Antibody recognition of TonB

The target is protein TonB from Gammaproteobacteria, possibly a single domain of it: MAQRVSPAQEPRVDRAVGRERYLARLLRLIERQKSYPGAARRRNLEGRVEVSFTISCSGAVTDLQVAGGHGMLRKSARRAVQRALPLPAPPSGVKCPTRVRYRMLFELH

The starting binder is an antibody Fv with heavy (HC) and light (LC) variable domains: VH: EVQLVESGGGLVQPGGSLRLSCAASGFEIDISYMHWVRQATGKGLEWVSGINLFGSTSYPDSVKGRFTISRENAKNSLYLQMNSLRAGDTAVYYCARDSFLHLRNLTGMDVWGQGTTVTVSS VL: DIQMTQSPSTLSASVGDRVTITCRASQSVSRFLAWYQQKPGKAPKLLIYKISNLYSGVPSRFSGSGSGTEFTLTISSLQPDDFATYYCKQSNLKETFGQGTKVEIK

Structure prediction before any mutation:
Amino acid sequence: MAQRVSPAQEPRVDRAVGRERYLARLLRLIERQKSYPGAARRRNLEGRVEVSFTISCSGAVTDLQVAGGHGMLRKSARRAVQRALPLPAPPSGVKCPTRVRYRMLFELH
Amino acid sequence: EVQLVESGGGLVQPGGSLRLSCAASGFEIDISYMHWVRQATGKGLEWVSGINLFGSTSYPDSVKGRFTISRENAKNSLYLQMNSLRAGDTAVYYCARDSFLHLRNLTGMDVWGQGTTVTVSS
Amino acid sequence: DIQMTQSPSTLSASVGDRVTITCRASQSVSRFLAWYQQKPGKAPKLLIYKISNLYSGVPSRFSGSGSGTEFTLTISSLQPDDFATYYCKQSNLKETFGQGTKVEIK
């Protein structure tokens, strides 16, 4: 039973890293679904939108909010999240439900 | 215990090349937004490159085509390859983390290295 | 690229003064505006992100306001530790710093 490493230093750091890796995975899945609206491209509309939502212990998304940027970019961001469903459930050791916040960039090159 | 340590600065002739390195500890760079920012003596801060967690890179027009940002996740290190160097590139170069904490919605460079000096001179 | 212009470039003030620094963007930067403090020979420190949010450990005498293209950093009662150079930075599209505002002792 005495197999613990110092609890204040190791387990809490590992949980924080595990959560960050899970959220990065979610954001990558959503980013794959991002598309630049044709109308926004024609008007040279660029910038960031803020995306936030709650993810449940089952991977369900609730309370999806999109703010900032032009409305066409916000609509595209919302669609990217919707198209990425279903998202993977949080792994054990990651608190759920949890709030996800994400800055989605729309940039023309 | 989060740290960034830059290296690779030095004296180089105009037209030359130099590669800067930034070793990260206490966090993982592959799930972070990372930047290079420079400052000439007595001048203001100038952003010169960024890389996001998706691998997309960005540059201002002043260095686009000459500078390349990259990272090596196995070494937890960020790099800046600088080619076709000019006297105007002389500066202290900082590595910085734009701490995207998905809980905090942070949009700012919260961790900086101490800088490495690049001098471009004949 | 989005240009960021700070005013004033240099400001002389005394301990206890209310200090205001303005930053103006050449086009809307939405809410993606941050403020940094830098002392000579040191890397910058983040003060404020998303216009008005104080970064961890930043004293409450610092505040930020503004929207769109015009932003303000205010120090309500200047302290000896606050003599430094201040930069705004937009991060809506790429990253652009203002040219800086040096706050000096009067």

Binder residues are labelled HC or LC, unlabelled residues belong to TonB, and numbering runs sequentially along each chain. All structures and binding effects described here are computed, not measured.

The site includes a helical face, where nonpolar Ala24 and Leu27 lie among Glu20, Arg21, Arg28 and Glu31. It extends over strands bearing Arg48, Glu50, Arg101, Tyr102 and Arg103, and loops bearing Glu46, Gly47, Gly68, Gly69, His70 and Glu107. HC covers the helix and the Tyr102 strand, while LC gathers around Arg48 and Glu50.

1. HC Phe54His, in CDR-H2 of the starting design, is predicted to diminish binding sharply. The phenylalanine lies against Leu27, Arg28, Glu31 and Tyr102. The mutant cannot be placed reliably on TonB, but a smaller, more polar ring plausibly suits this patch poorly.

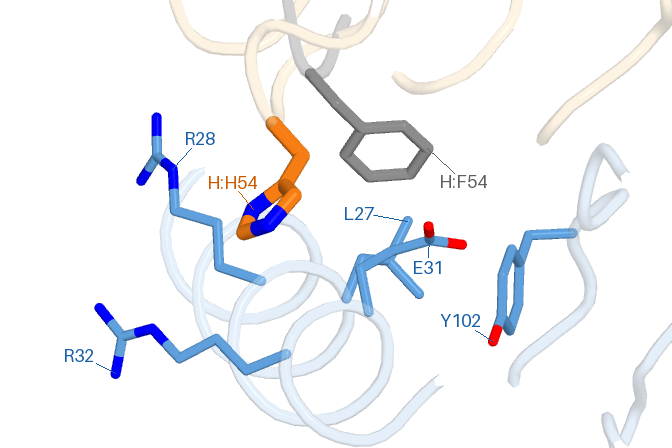
HC Phe54His near Leu27, Arg28, Glu31 and Tyr102, with the old side chain gray, the new one orange and target residues blue. These views use one predicted model apiece and draw its polar contacts as dashes; only those that persist from model to model count as bonds in the text.

2. HC Asp98Glu in CDR-H3 and LC Phe32Arg in CDR-L1 are together predicted to be very damaging. The aspartate has no stable contact, whereas the phenylalanine covers Arg48, Glu50 and Arg103. No dependable complex emerges. Placing an arginine between two others may cause repulsion, though either mutation could be responsible.

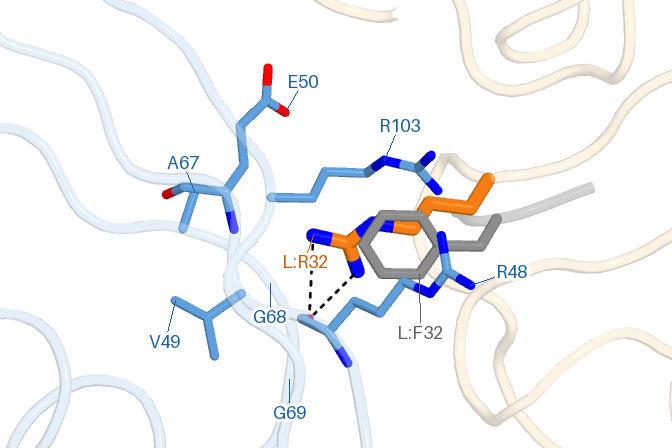
LC Phe32Arg with target Arg48, Glu50 and Arg103.

3. With LC Asn92His, in CDR-L3, predicted binding is essentially unchanged. A hydrogen bond to the Arg48 backbone gives way to packing against Gly47, apparently an even trade. The starting design is retained.

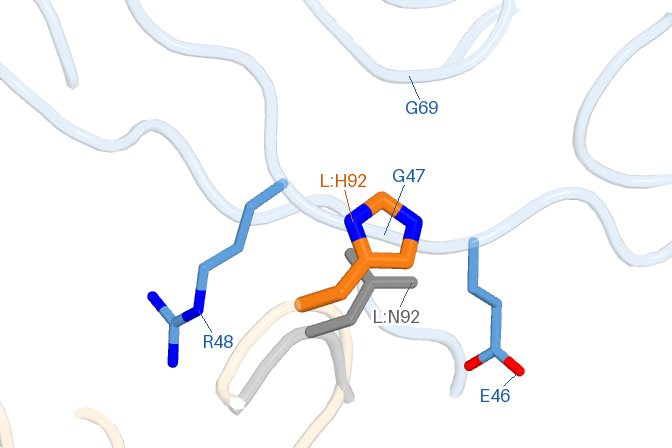
LC Asn92His beside target Gly47 and Arg48.

4. HC Tyr33His, in CDR-H1, combined with LC Asn92Ser reduces predicted binding. The tyrosine grazes Arg48 and Arg103, the histidine only Arg48, and the serine loses the bond to the Arg48 backbone. Design 3 gives up that bond without cost, so the penalty may reflect serine's scant packing or the missing tyrosine.

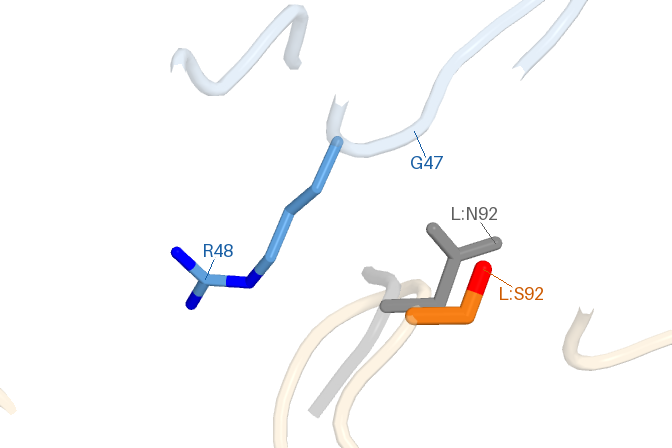
LC Asn92Ser beside target Gly47 and Arg48.

5. HC Leu53Lys, in CDR-H2, is predicted to be severely damaging. The leucine rests on Ala24 and Arg28, and its backbone hydrogen-bonds to Arg28. The lysine variant has no trustworthy binding geometry; a positive charge beside this arginine is a likely liability.

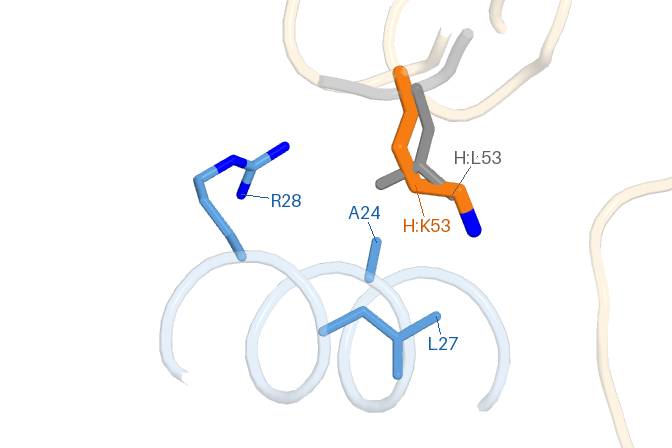
HC Leu53Lys with target Ala24, Leu27 and Arg28.

6. HC Leu53Ile is predicted to be tolerated. Isoleucine loses the packing against Arg28 but keeps the backbone hydrogen bond and the Ala24 contact, suggesting that an aliphatic group of this size suffices. The starting design remains the best design so far.

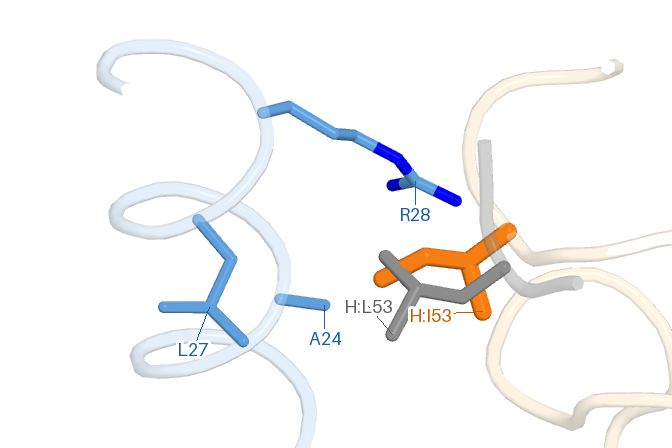
HC Leu53Ile with target Ala24, Leu27 and Arg28.

7. HC Leu103Arg and HC Asn105Asp, both in CDR-H3, are predicted to boost binding. The leucine only brushes Arg19, and its replacement finds no lasting partner. The aspartate, like the asparagine, lies against Arg101, but offers a complementary charge. HC Leu101 also gains contact with Leu23 and Ala24, while LC Glu95 loses its salt bridge to Arg48. Charge pairing or loop repositioning may contribute, and both mutations are carried forward.

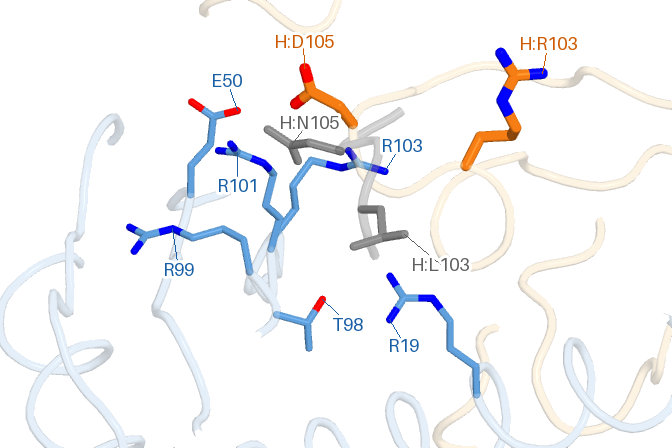
HC Leu103Arg and HC Asn105Asp with target Arg19, Glu50, Arg101 and Arg103.

8. With HC Phe100Glu, in CDR-H3, predicted binding is greatly improved. The phenylalanine contacts Leu27, Tyr102 and Arg103. Glutamate keeps the latter two, hydrogen-bonds to the Arg103 backbone and forms a salt bridge with its side chain, while HC Leu101 takes over at Leu27. An acceptor seems to suit this strand better than a nonpolar ring, even though HC Asp105 now approaches the similarly charged Glu50. This becomes the best design so far.

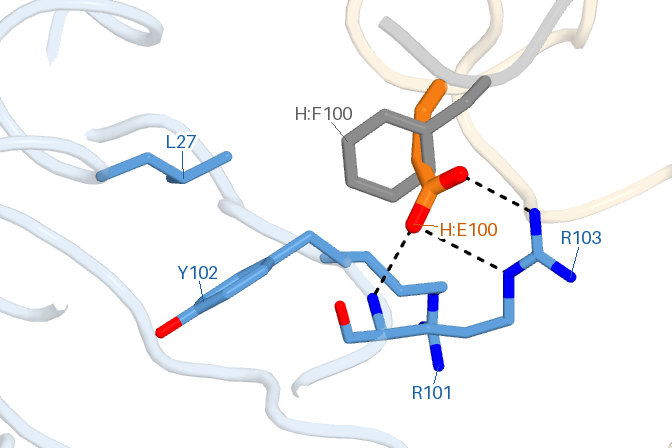
HC Phe100Glu with target Leu27, Tyr102 and Arg103.

9. HC Glu100Trp is predicted to diminish binding greatly. Tryptophan lies against Leu27 and Tyr102 but makes neither polar link to Arg103, and HC Leu101 leaves Ala24 and Leu27. Aromatic bulk appears to be a poor substitute for those interactions.

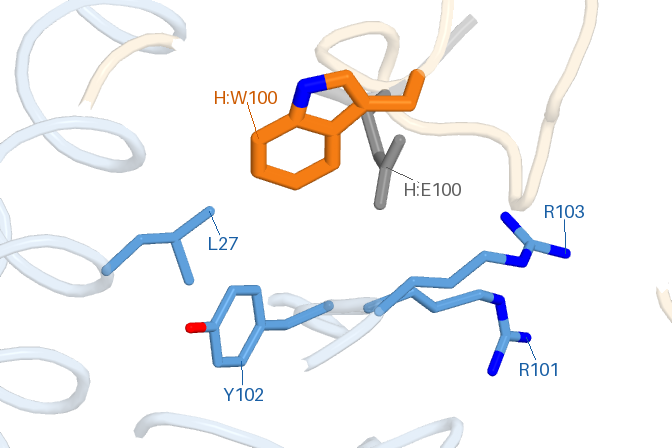
HC Glu100Trp with target Leu27, Tyr102 and Arg103.

10. HC Phe54Trp, LC Arg31His, LC Phe32Trp and LC Leu93Tyr together reduce predicted binding substantially. HC Trp54 loses contact with Arg28. In CDR-L1, LC His31 forfeits the salt bridge to Glu50, and LC Trp32 no longer covers Arg48 or Val49. In CDR-L3, LC Tyr93 gains a hydrogen bond to Glu46 but leaves Glu107. No single loss can be assigned the blame.

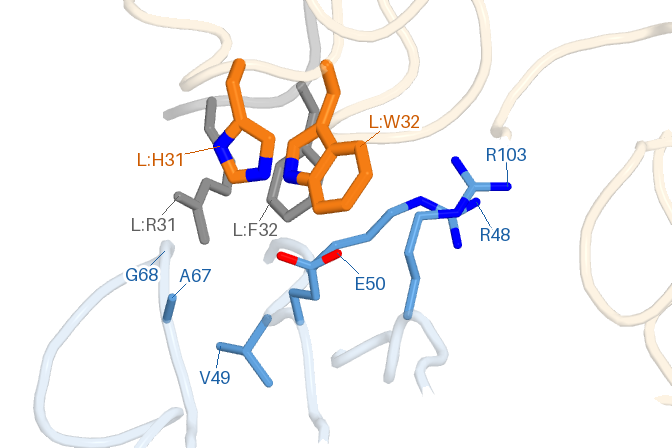
LC Arg31His and LC Phe32Trp with target Arg48, Val49, Glu50 and Arg103.

11. HC Glu100Pro is predicted to be damaging. Proline has no side-chain acceptor and retains none of the contacts with Tyr102 or Arg103. HC Leu101 also leaves Leu27, and HC Asp105 loses a salt bridge to Arg101. A new hydrogen bond from HC Ser99 to Arg103 apparently cannot make up the difference.

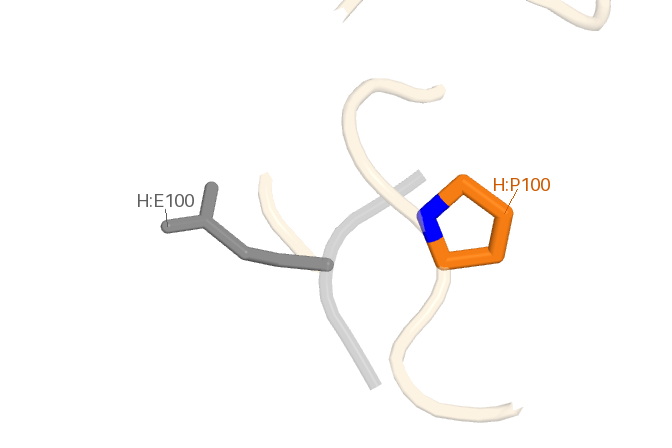
HC Glu100Pro, with the old binder overlaid on the new pose and no target residue near enough to draw.

12. With HC Phe54Tyr, HC Leu106Ile, LC Arg31Tyr and LC Leu93Ile, predicted binding is reduced. HC Leu106, in CDR-H3, spans Glu50, Arg101, Tyr102 and Arg103, whereas isoleucine holds none of them steadily. HC Tyr54 loses Leu27, and LC Ile93 loses Glu107. LC Tyr31 exchanges the Glu50 salt bridge for a hydrogen bond and packing that reaches Ala67 and Gly68. The cost may be shared among these changes.

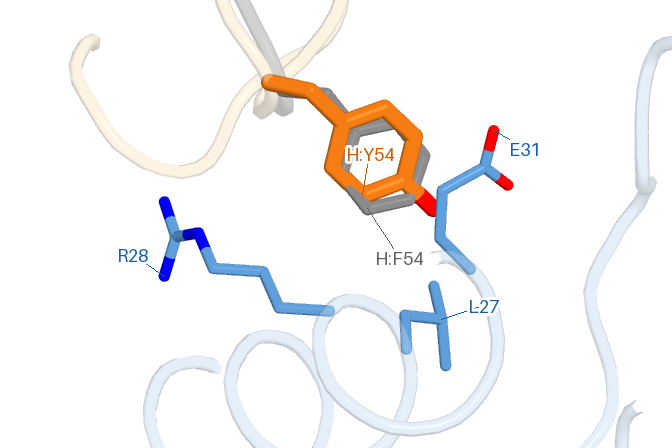
HC Phe54Tyr with target Leu27, Arg28 and Glu31.

13. HC Glu28Asp in CDR-H1 and LC Ser30Tyr in CDR-L1 leave predicted binding about the same. The shorter acid keeps its salt bridge to Arg21 but loses packing there and at Val17. The tyrosine replaces a hydrogen bond to the Gly69 backbone with packing against Gly69 and His70. HC Glu100 loses its salt bridge to Arg103, suggesting that this link is dispensable. The pair is not adopted.

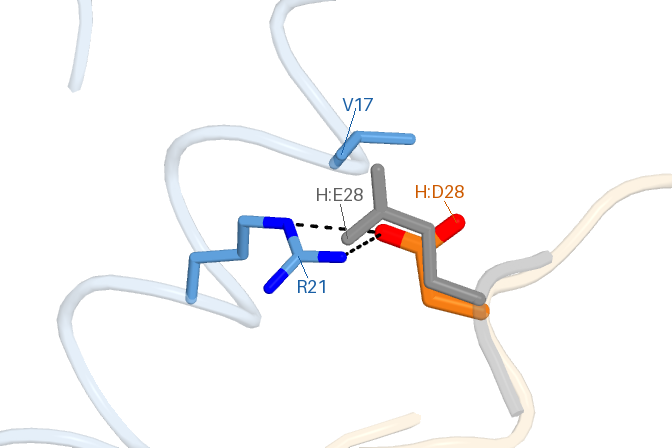
HC Glu28Asp with target Val17 and Arg21.

14. LC Ser30Tyr alone is predicted to be neutral. The ring spreads across Gly68, Gly69 and His70, and LC Glu95 regains its salt bridge to Arg48. Losing the Gly69 hydrogen bond and the contact between LC Leu93 and Glu107 may offset these gains. Design 8 remains the best design so far.

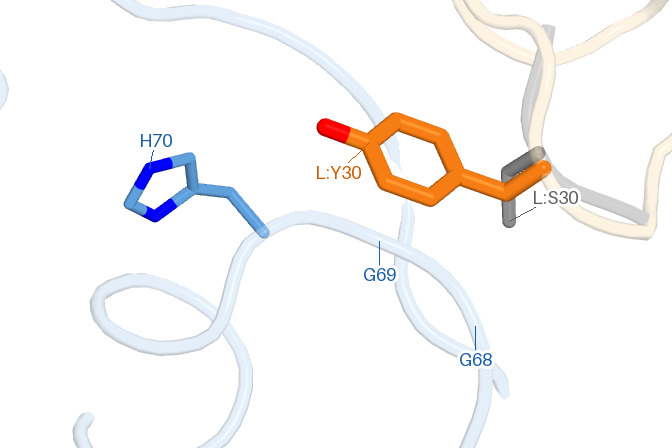
LC Ser30Tyr with target Gly68, Gly69 and His70.

15. LC Asn92Phe is predicted to be tolerated, without improving on design 8. Phenylalanine keeps the backbone-to-backbone hydrogen bond with Arg48 and trades the other bonds to that residue for packing against Glu46, Gly47 and Gly69. Glycines leave their backbone accessible to a ring, which may compensate.

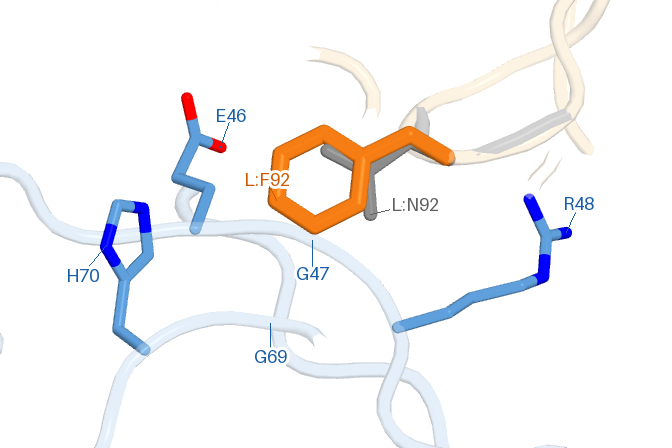
LC Asn92Phe with target Glu46, Gly47, Arg48 and Gly69.

16. HC Leu53Phe, HC His102Ser, HC Arg104Asp and LC Asn92Tyr are jointly predicted to diminish binding strongly. HC Phe53 shifts its packing from Arg28 to Leu27. In CDR-H3, HC Ser102 loses the histidine's hydrogen bond and packing with Glu20, HC Asp104 loses a glancing contact with Arg101, and HC Leu106 sheds most of its packing. LC Tyr92 sits much like the tolerated phenylalanine, so the HC mutations seem the likelier cause.

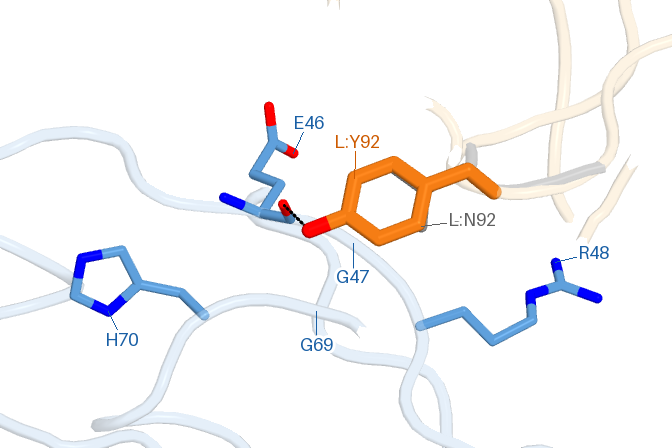
LC Asn92Tyr with target Glu46, Gly47, Arg48 and Gly69.

17. LC Ser30Tyr, LC Asn92Phe, LC Lys94Arg and LC Glu95Asp are jointly predicted to be advantageous. The rings cover the glycine-bearing loops, and LC Tyr30 hydrogen-bonds to His70. In CDR-L3, marginal contacts become salt bridges, from LC Arg94 to Glu46 and Glu107 and from LC Asp95 to Arg48. HC Tyr33 also engages Arg48, while HC Glu100 loses its salt bridge. Since each ring alone is neutral, the gain may come from the charged pair or from the combination. This becomes the best design so far.

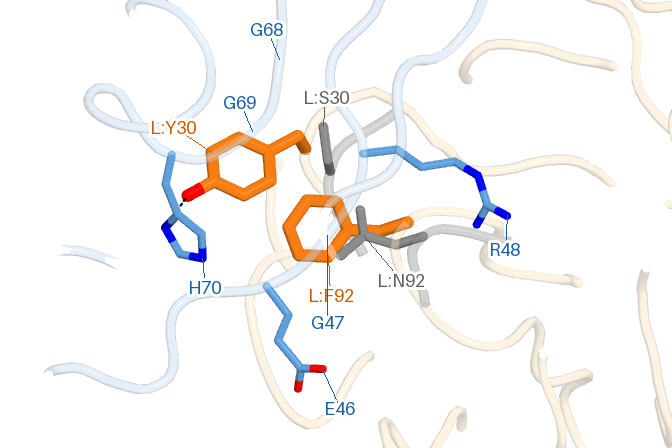
LC Ser30Tyr and LC Asn92Phe with target Gly47, Arg48, Gly68, Gly69 and His70.

18. With HC Asp30Thr, HC Leu53Glu, LC Tyr30Thr and LC Phe92Asp, predicted binding is greatly reduced. HC Thr30, in CDR-H1, loses the salt bridge to Arg21, HC Glu53 loses the packing against Ala24 and Leu27, and neither keeps its backbone hydrogen bond to Arg28. Removing the LC rings also strips packing from the glycine-bearing loops. The binder shifts on TonB, further obscuring each mutation's share.

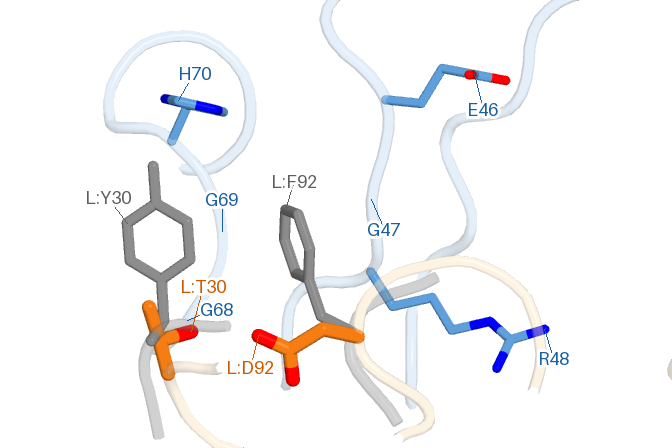
LC Tyr30Thr and LC Phe92Asp with target Gly47, Arg48, Gly68, Gly69 and His70.

Design 17 is the best overall, with a confidently modelled interface and predicted binding much improved over the start. It carries HC Phe100Glu, HC Leu103Arg, HC Asn105Asp, LC Ser30Tyr, LC Asn92Phe, LC Lys94Arg and LC Glu95Asp.

Its sequence is: VH: EVQLVESGGGLVQPGGSLRLSCAASGFEIDISYMHWVRQATGKGLEWVSGINLFGSTSYPDSVKGRFTISRENAKNSLYLQMNSLRAGDTAVYYCARDSELHRRDLTGMDVWGQGTTVTVSS VL: DIQMTQSPSTLSASVGDRVTITCRASQSVYRFLAWYQQKPGKAPKLLIYKISNLYSGVPSRFSGSGSGTEFTLTISSLQPDDFATYYCKQSFLRDTFGQGTKVEIK

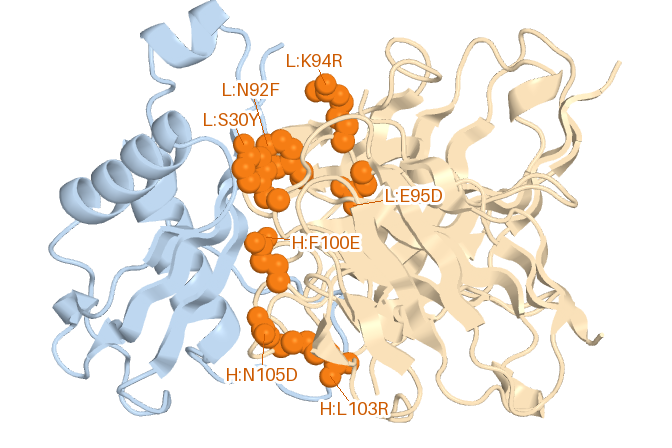
The final complex, with TonB pale blue, the binder pale orange and side chains that differ from the start as orange spheres.

Along the TonB strands, the predictions favor glutamate at HC 100, the clearest gain from a single mutation. Its hydrogen bond to the Arg103 backbone probably matters more than its salt bridge. The favored designs also keep HC Leu106 and LC Phe32 across the strands and LC Arg31 paired with Glu50, although these are never varied alone.

On the helix, the predictions favor phenylalanine at HC 54 and leucine or isoleucine at HC 53. HC Leu101 extends this nonpolar cover, with acids at HC 28 and HC 30 facing Arg21 and HC His102 facing Glu20. Around the loops, they favor LC Arg94 near Glu46 and Glu107 and LC Asp95 near Arg48, in combination with aromatic rings at LC 30 and LC 92.

The predictions argue against aromatic residues or proline at HC 100, histidine at HC 54 and lysine at HC 53. On the weaker evidence of combined mutations, they also discourage an acid at HC 53, larger rings at HC 54, and arginine or tryptophan at LC 32.